The target was a response regulatory domain-containing protein: MSELLSGRRILVVEDEMLILMMVEGILEDLGCRSVTSAATVKKAVSLIESEFFDAATLDMNLGGDDSSSVADALLKSGVPFIFCTGNDRPEMREGFRDHIVLNKPFRDADLTTALTQLLT

The starting antibody Fv, numbered sequentially along each chain (H: heavy, L: light, no prefix for target residues), was: VH: EVQLVQSGAEVKKPGSSVKVSCKASGGTVSIGGVSWVRQAPGQGLEWMGGILRISGKTNYAQKFQGRVTITADESTSTAYMELSSLRSEDTAVYYCARYEFVGYFAGVAISSWGQGTLVTVSS VL: NFMLTQPHSVSESPGKTVTISCTRSSGDSDIFVVYWYQQRPGSAPTTVIYRNKFLPSGVPDRFSGSIDSSSNSASLTISGLKTEDEADYYCQSIDLFRKTAVFGGGTKLTVL

A model of the two together, with the target as the first chain:
Amino acid sequence: MSELLSGRRILVVEDEMLILMMVEGILEDLGCRSVTSAATVKKAVSLIESEFFDAATLDMNLGGDDSSSVADALLKSGVPFIFCTGNDRPEMREGFRDHIVLNKPFRDADLTTALTQLLT
Amino acid sequence: EVQLVQSGAEVKKPGSSVKVSCKASGGTVSIGGVSWVRQAPGQGLEWMGGILRISGKTNYAQKFQGRVTITADESTSTAYMELSSLRSEDTAVYYCARYEFVGYFAGVAISSWGQGTLVTVSS
Amino acid sequence: NFMLTQPHSVSESPGKTVTISCTRSSGDSDIFVVYWYQQRPGSAPTTVIYRNKFLPSGVPDRFSGSIDSSSNSASLTISGLKTEDEADYYCQSIDLFRKTAVFGGGTKLTVL
């Protein structure tokens, strides 16, 4: 049993059902206190501004919308996060170039490795 | 406690289309996923596709890509699956299944199934 | 090509314990997320295990799920077997690479 995320509150910003189901399962197996999901920019920003999260995963493309405003809200709130992208060469602002990026398609182990890097 | 009620059985001719509805009632408002799963007579369960209702984003099994369209109407809490260019091998019971992502209690997901809709394709 | 393999059938006597396996065809020691469904004859499926080991409300605690990621396998265990447990059982997982859900072929449980 992994304790990497024991007691942690995780925000998952993702708009694909199957990815949400899998990531929720992985995070729970790692011992999260809670997993909160948001599928839109508006909902994600609202949650970040009203609730506390220890870490987040952020899809770079939410139904065609640029997720930059979610990333800005995470930075402002001091929430560490990883990006998820299906783009081989994502266009990233200078302030985000050092963030961990998880490329789709990915395996379960890729998510675990990224979160380990983020939280250690 | 979320109940899924599907539209009634249909008899269709080859080459036509069918649209099955799946209405959710009860429970609390949350982000939800809806999968469509079919079962041909005497066969196992086969995933066709799914939709995350609030975003409208879909995924389709490759076998059905190009023939299946899954949609959702948030205002009526109803998901739809439309299968076109029907063939006799599409005769099956079609199920919707709901997976709910519940805020801070991620481990308390509610999973429920519709009663099934028999679609018979014959000439 | 991600596949889930289940035994075609299993049988056991009332009061005994049965285990139904679900083996993933590819992968390594990665985390494996599995759902289990019960389908009685003539009925819609119902969920008996979600996310490897959790029981929905109303499912008796004699049902349990486990996973062994190192062997790419999951198990559904039913103890204190009852005649009403006679059903088909399906495992399901997710292929993130192909962005699809995958069902096992199903296991017919006979309670003799």

All structures and binding outcomes here were computed, not measured in an assay.

## Trial 1: H:Gly107 and L:Arg51

With asparagine in place of H:Gly107 and lysine in place of L:Arg51, predicted association was strongly disfavored relative to the start, which remained the working design. H:Gly107 had no steady contact, whereas L:Arg51 had formed salt bridges with Glu24 and Glu28. Lysine may span two carboxylates less readily than arginine, but the variant could not be placed reliably, and either mutation could have been responsible.

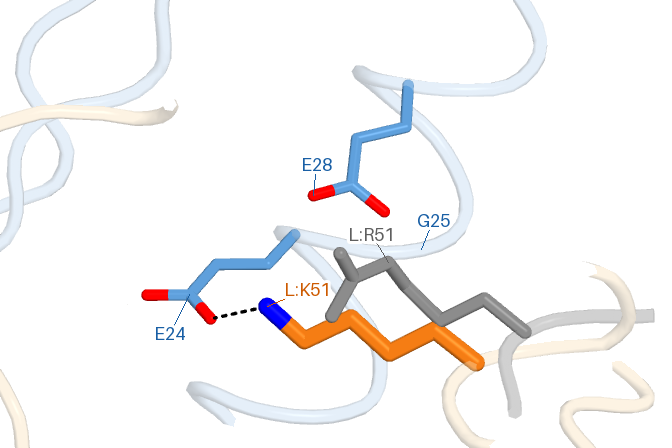
Lysine (orange) in place of L:Arg51 (gray), with target residues Glu24, Gly25 and Glu28 (blue). These views use one predicted model apiece and draw its polar contacts as dashes; a bond that most other predictions lack is treated as absent in the text.

## Trial 2: L:Phe97 and L:Thr100

With serine in place of L:Phe97 and alanine in place of L:Thr100, binding was expected to decrease sharply. The phenylalanine had rested on Pro105, while the threonine only grazed Leu18. No dependable pose emerged, but aromatic rings stack well on proline, so losing the ring was a plausible cost.

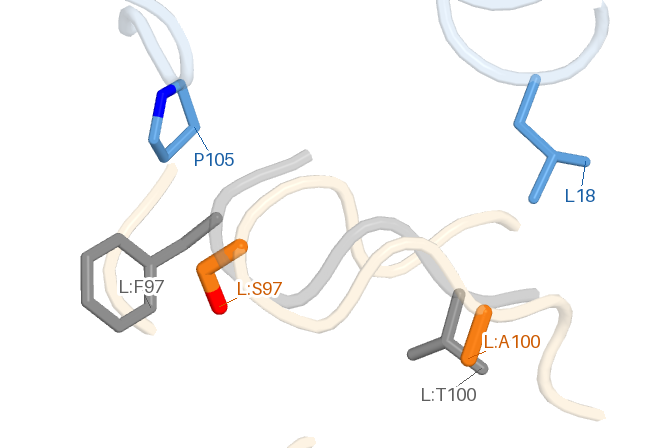
Serine in place of L:Phe97 and alanine in place of L:Thr100, with Leu18 and Pro105.

## Trial 3: H:Ser55 and L:Arg51

Lysine in place of H:Ser55 and asparagine in place of L:Arg51 gave far lower predicted affinity. The serine had hydrogen-bonded to the Asp15 backbone. The new geometry was uncertain, but lysine may have fitted poorly there, and neutral asparagine could not replace the arginine's salt bridges.

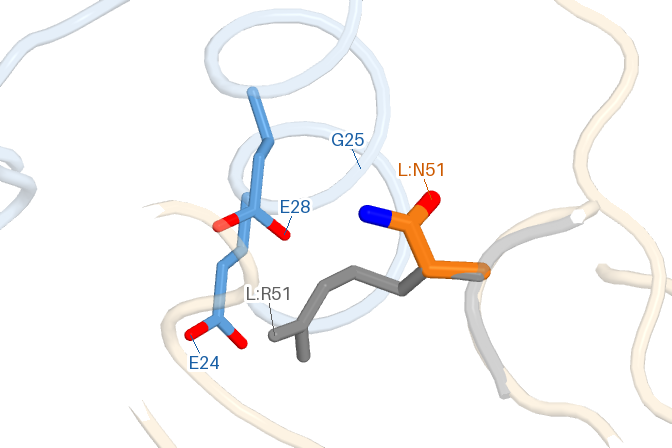
Asparagine in place of L:Arg51, overlaid on the working design's pose, with Glu24, Gly25 and Glu28.

## Trial 4: H:Phe101 and L:Ile31

When it came to serine in place of H:Phe101 and leucine in place of L:Ile31, modelled binding got worse. H:Phe101 had lain against Leu20, Met21 and Glu24, and L:Ile31 against Ile26 and Asp108. Serine probably gave up hydrophobic contact, although there was no trustworthy structure to confirm this.

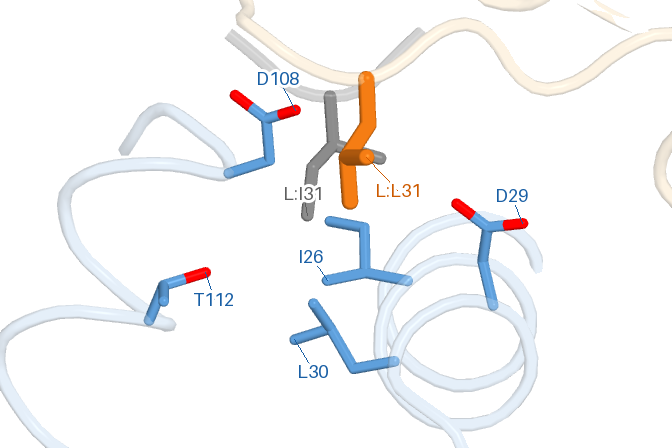
Leucine in place of L:Ile31, with Ile26, Asp29, Leu30 and Asp108.

## Trial 5: H:Asn59 and H:Ala106

For the binder carrying tryptophan in place of H:Asn59 and asparagine in place of H:Ala106, computed association was heavily disfavored. H:Asn59 had hydrogen-bonded to Glu16 and touched Leu18, while H:Ala106 had no consistent partner. The complex was not confidently modelled, so crowding by tryptophan remained only a possibility.

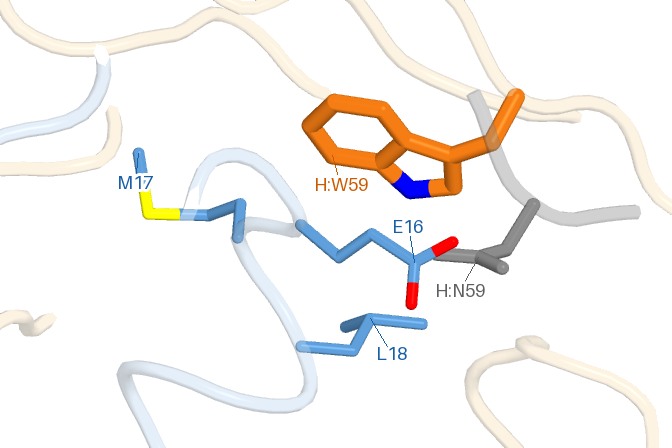
Tryptophan in place of H:Asn59, with Glu16, Met17 and Leu18.

## Trial 6: H:Phe101

With tyrosine in place of H:Phe101, binding was expected to fall steeply. This mutation added only a hydroxyl to the ring beside Leu20 and Met21, yet left no reliable pose. Burying a polar group without a hydrogen-bond partner is costly, and the extra length may also have clashed.

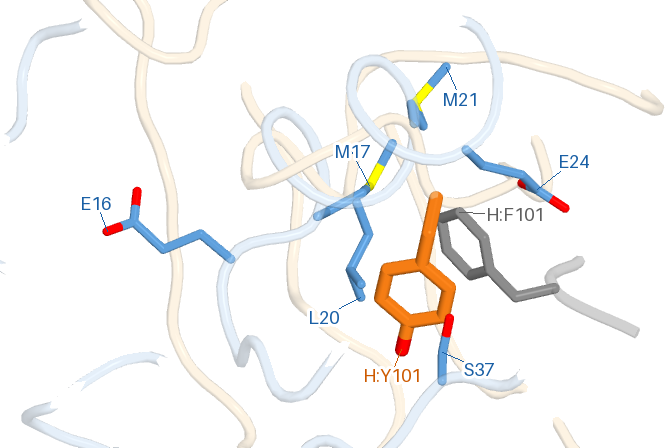
Tyrosine in place of H:Phe101, overlaid on the working design's pose, with Met17, Leu20, Met21 and Glu24.

## Trial 7: H:Arg53

Proline in place of H:Arg53 increased predicted affinity, and this variant became the working design. Neither residue contacted the target steadily. Elsewhere, H:Ile31 lost Ser37 and Ala38, and H:Leu52 lost Leu20, so the contacts did not explain the gain. Proline restricts the backbone and may have steadied its loop, CDR-H2.

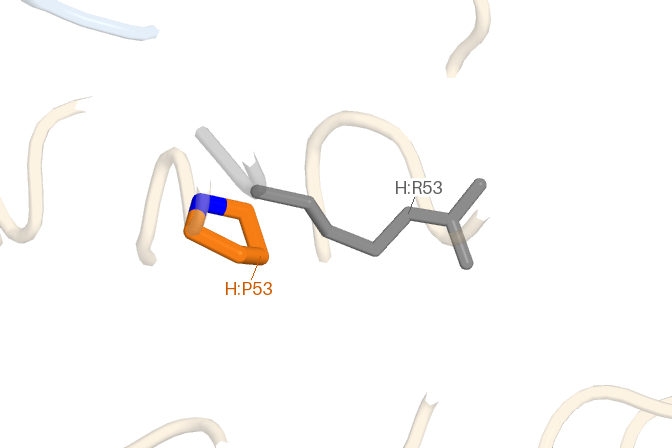
Proline in place of H:Arg53, with no target residue near enough to draw.

## Trial 8: L:Thr100

As for methionine in place of L:Thr100, modelled binding stayed about where it was, and the mutation was not kept. Both side chains merely brushed Leu18, suggesting a peripheral position. New contacts from H:Phe101 and H:Val102 to Glu24, and from L:Ile31 to Asp108, brought no evident benefit.

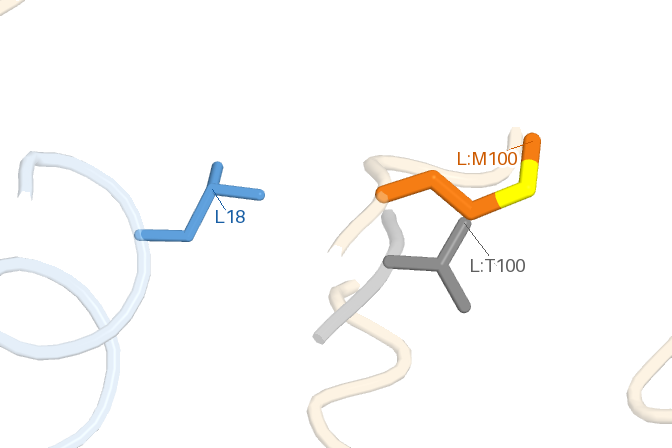
Methionine in place of L:Thr100, with Leu18.

## Trial 9: L:Ser29 and L:Val33

With aspartate in place of L:Ser29 and alanine in place of L:Val33, predicted association was disfavored relative to the working design. The serine's hydrogen bond to Asp108 disappeared, and aspartate only skimmed Phe106 and Arg107. Valine had covered Met22, Gly25 and Ile26, whereas alanine scarcely reached Met22. Either loss could have mattered.

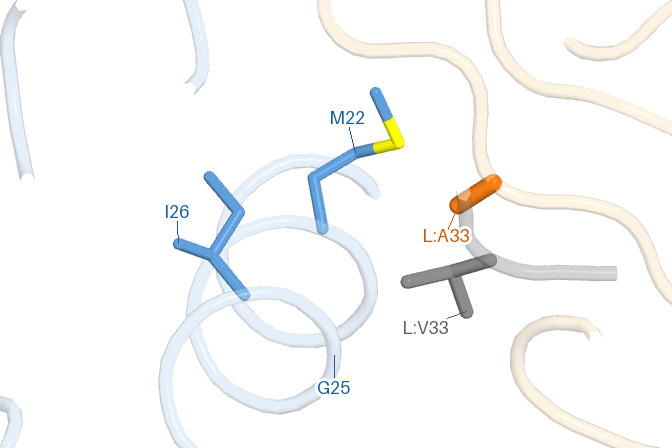
Alanine in place of L:Val33, with Met22, Gly25 and Ile26.

## Trial 10: H:Gly33 and H:Ile51

With tryptophan in place of both H:Gly33 and H:Ile51, binding was expected to decrease greatly. Each original residue had lightly touched Met17, but light contact need not mean spare room. Two large rings may have overfilled the space, though their placement could not be established.

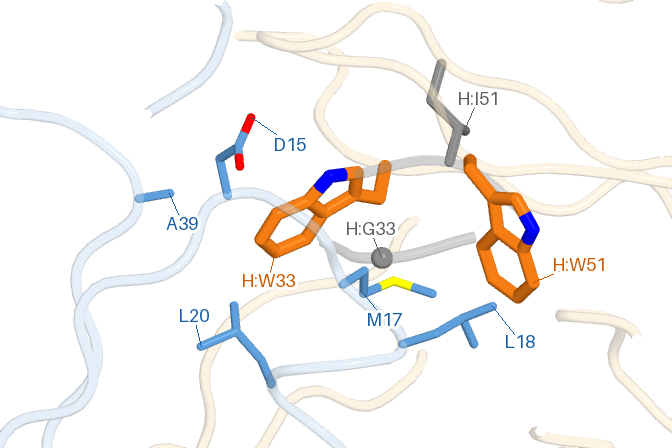
Tryptophan in place of H:Gly33 and H:Ile51, with Asp15, Met17, Leu18 and Leu20.

## Trial 11: H:Gly103 and L:Leu96

Alanine in place of H:Gly103 and valine in place of L:Leu96 left predicted affinity much lower. Alanine, like glycine, made only glancing contact around Thr36. Leucine had reached Ile19, Met22 and Phe106, but the shorter valine kept only Met22. That loss may have contributed, as may repulsion from L:Asp30, now close to Asp108.

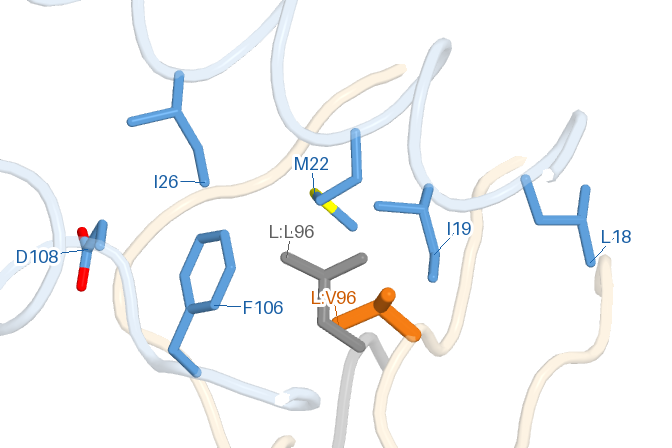
Valine in place of L:Leu96, with Ile19, Met22 and Phe106.

## Trial 12: H:Ser35 and H:Lys57

When it came to phenylalanine in place of H:Ser35 and arginine in place of H:Lys57, modelled binding got better, and both entered the working design. Serine had hardly reached Met17, whereas the ring packed against it, a favorable pairing with methionine. Arginine kept lysine's salt bridge to Asp15 and added one to Glu16. Their contributions could not be separated.

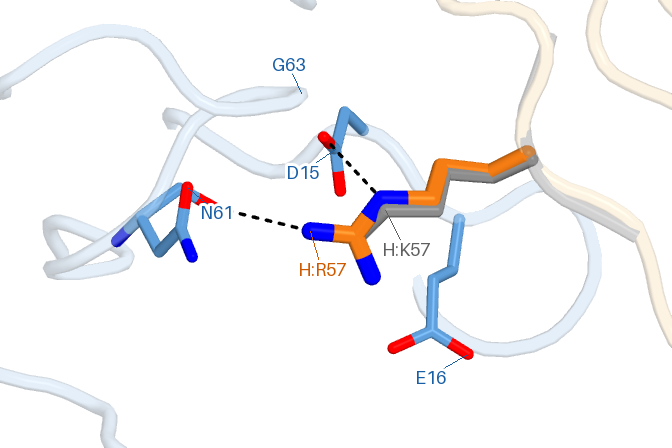
Arginine in place of H:Lys57, with Asp15 and Glu16.

## Trial 13: L:Ile31 and L:Leu96

For the binder carrying leucine in place of L:Ile31 and valine in place of L:Leu96, computed association was strongly disfavored. L:Leu31 still touched Ile26 and Asp108 but lost Asp29, Leu30 and a backbone hydrogen bond to Asp108. Valine again gave up Ile19 and Phe106, which strengthened the case for leucine's reach at L:96 without isolating it.

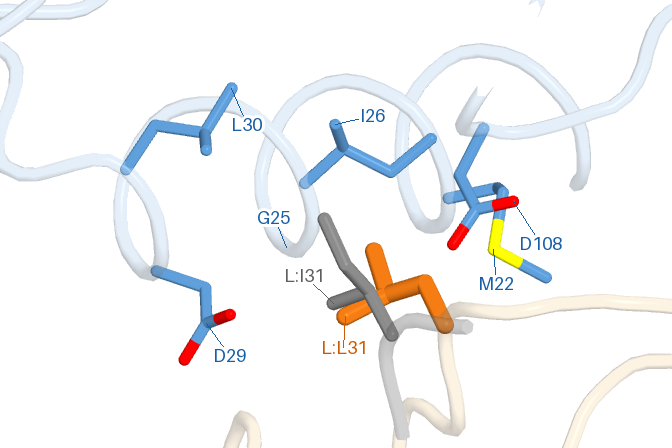
Leucine in place of L:Ile31, with Ile26, Asp29, Leu30 and Asp108.

## Trial 14: L:Phe54 and L:Phe97

With lysine in place of L:Phe54 and aspartate in place of L:Phe97, binding was expected to decrease. L:Phe54 had leaned on Glu28, which lysine barely met despite its opposite charge. L:Phe97 had covered Pro105, Phe106 and Arg107, while aspartate only grazed Pro105. Charge apparently did not make up for lost aromatic packing.

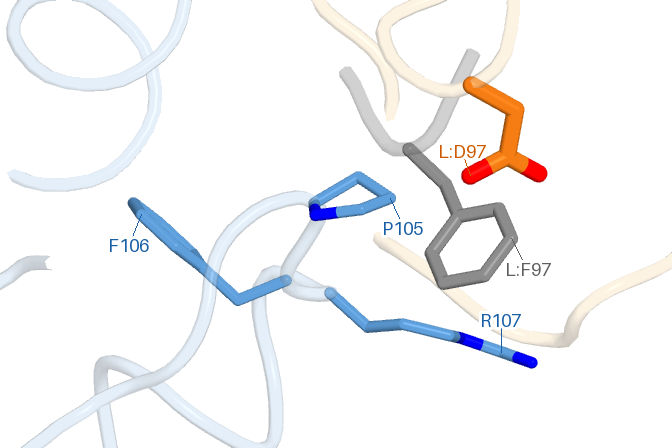
Aspartate in place of L:Phe97, with Pro105, Phe106 and Arg107.

## Trial 15: H:Arg57 and L:Phe32

Lysine in place of H:Arg57 and serine in place of L:Phe32 raised predicted affinity, and both were carried forward. The restored lysine held Asp15 but released Glu16. Serine hydrogen-bonded to Asp108, where phenylalanine had made no steady contact. Hydrogen bonds also appeared from L:Asp28 to Arg107 and from L:Asn52 to Asp29, while one from L:Asp30 to Asp108 and some packing on Met21 and Ile26 vanished. The new polar contacts plausibly outweighed the losses, but neither mutation was tested alone.

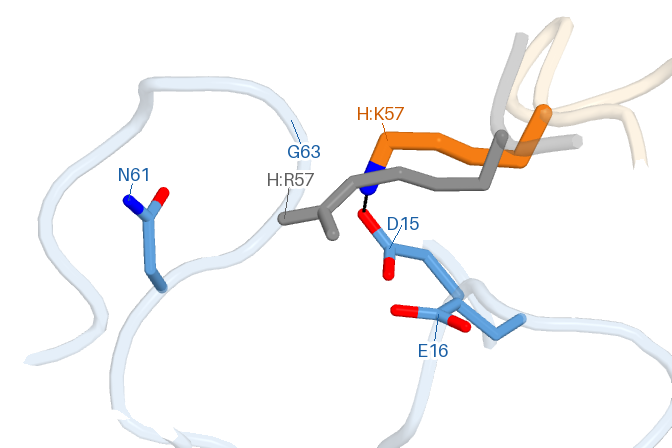
Lysine in place of H:Arg57, with Asp15 and Glu16.

## Trial 16: H:Phe101 and L:Phe97

As for histidine in place of H:Phe101 and tyrosine in place of L:Phe97, modelled binding stayed roughly level, and neither was kept. Histidine retained Leu20 but lost Met17, and tyrosine sat on Pro105 as phenylalanine had. Both rings seemed tolerated, although opposing effects could have cancelled.

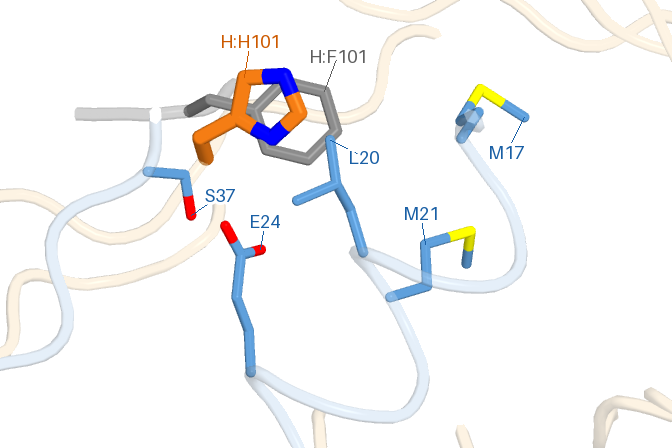
Histidine in place of H:Phe101, with Met17, Leu20 and Met21.

## The resulting design

The best design came from trial 15 and was predicted to bind far better than the start, differing by H:Phe35, H:Pro53 and L:Ser32: VH: EVQLVQSGAEVKKPGSSVKVSCKASGGTVSIGGVFWVRQAPGQGLEWMGGILPISGKTNYAQKFQGRVTITADESTSTAYMELSSLRSEDTAVYYCARYEFVGYFAGVAISSWGQGTLVTVSS VL: NFMLTQPHSVSESPGKTVTISCTRSSGDSDISVVYWYQQRPGSAPTTVIYRNKFLPSGVPDRFSGSIDSSSNSASLTISGLKTEDEADYYCQSIDLFRKTAVFGGGTKLTVL

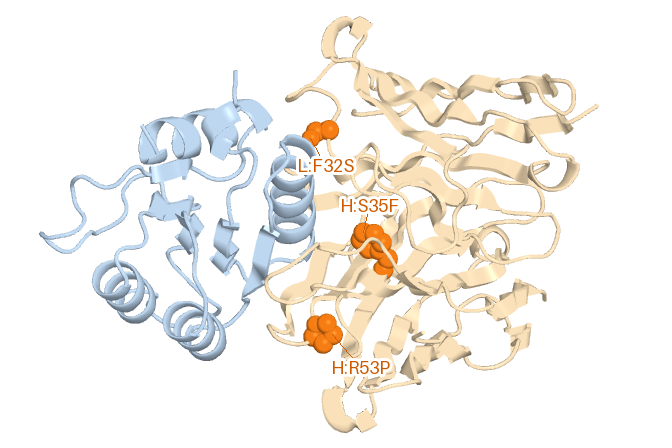
The whole complex, with the target pale blue, the binder pale orange and side chains differing from the start as orange spheres.

## What this target wants

The predictions favored hydrophobic cover for the target's helical surface from Met17 to Met22. Aromatic rings at H:35, H:99, H:101 and L:35 supplied it, together with aliphatic side chains at L:33, L:94 and L:96, while a ring at L:97 met Pro105.

Around that patch, they favored basic or hydrogen-bonding partners for acidic residues: H:Lys57 and H:Ser55 for Asp15, L:Lys99 for Glu16, L:Arg51 for Glu24, L:Asn52 and L:Lys53 for Asp29, and L:Ser32 for Asp108. Proline at H:53 helped without steady target contact.

The clearest thing to avoid was tyrosine at H:101. Paired mutations also argued, less directly, against shortening L:Leu96 or L:Val33, replacing L:Arg51, removing the ring at H:101 or L:97, and placing leucine at L:31 or tryptophan at H:33, H:51 or H:59.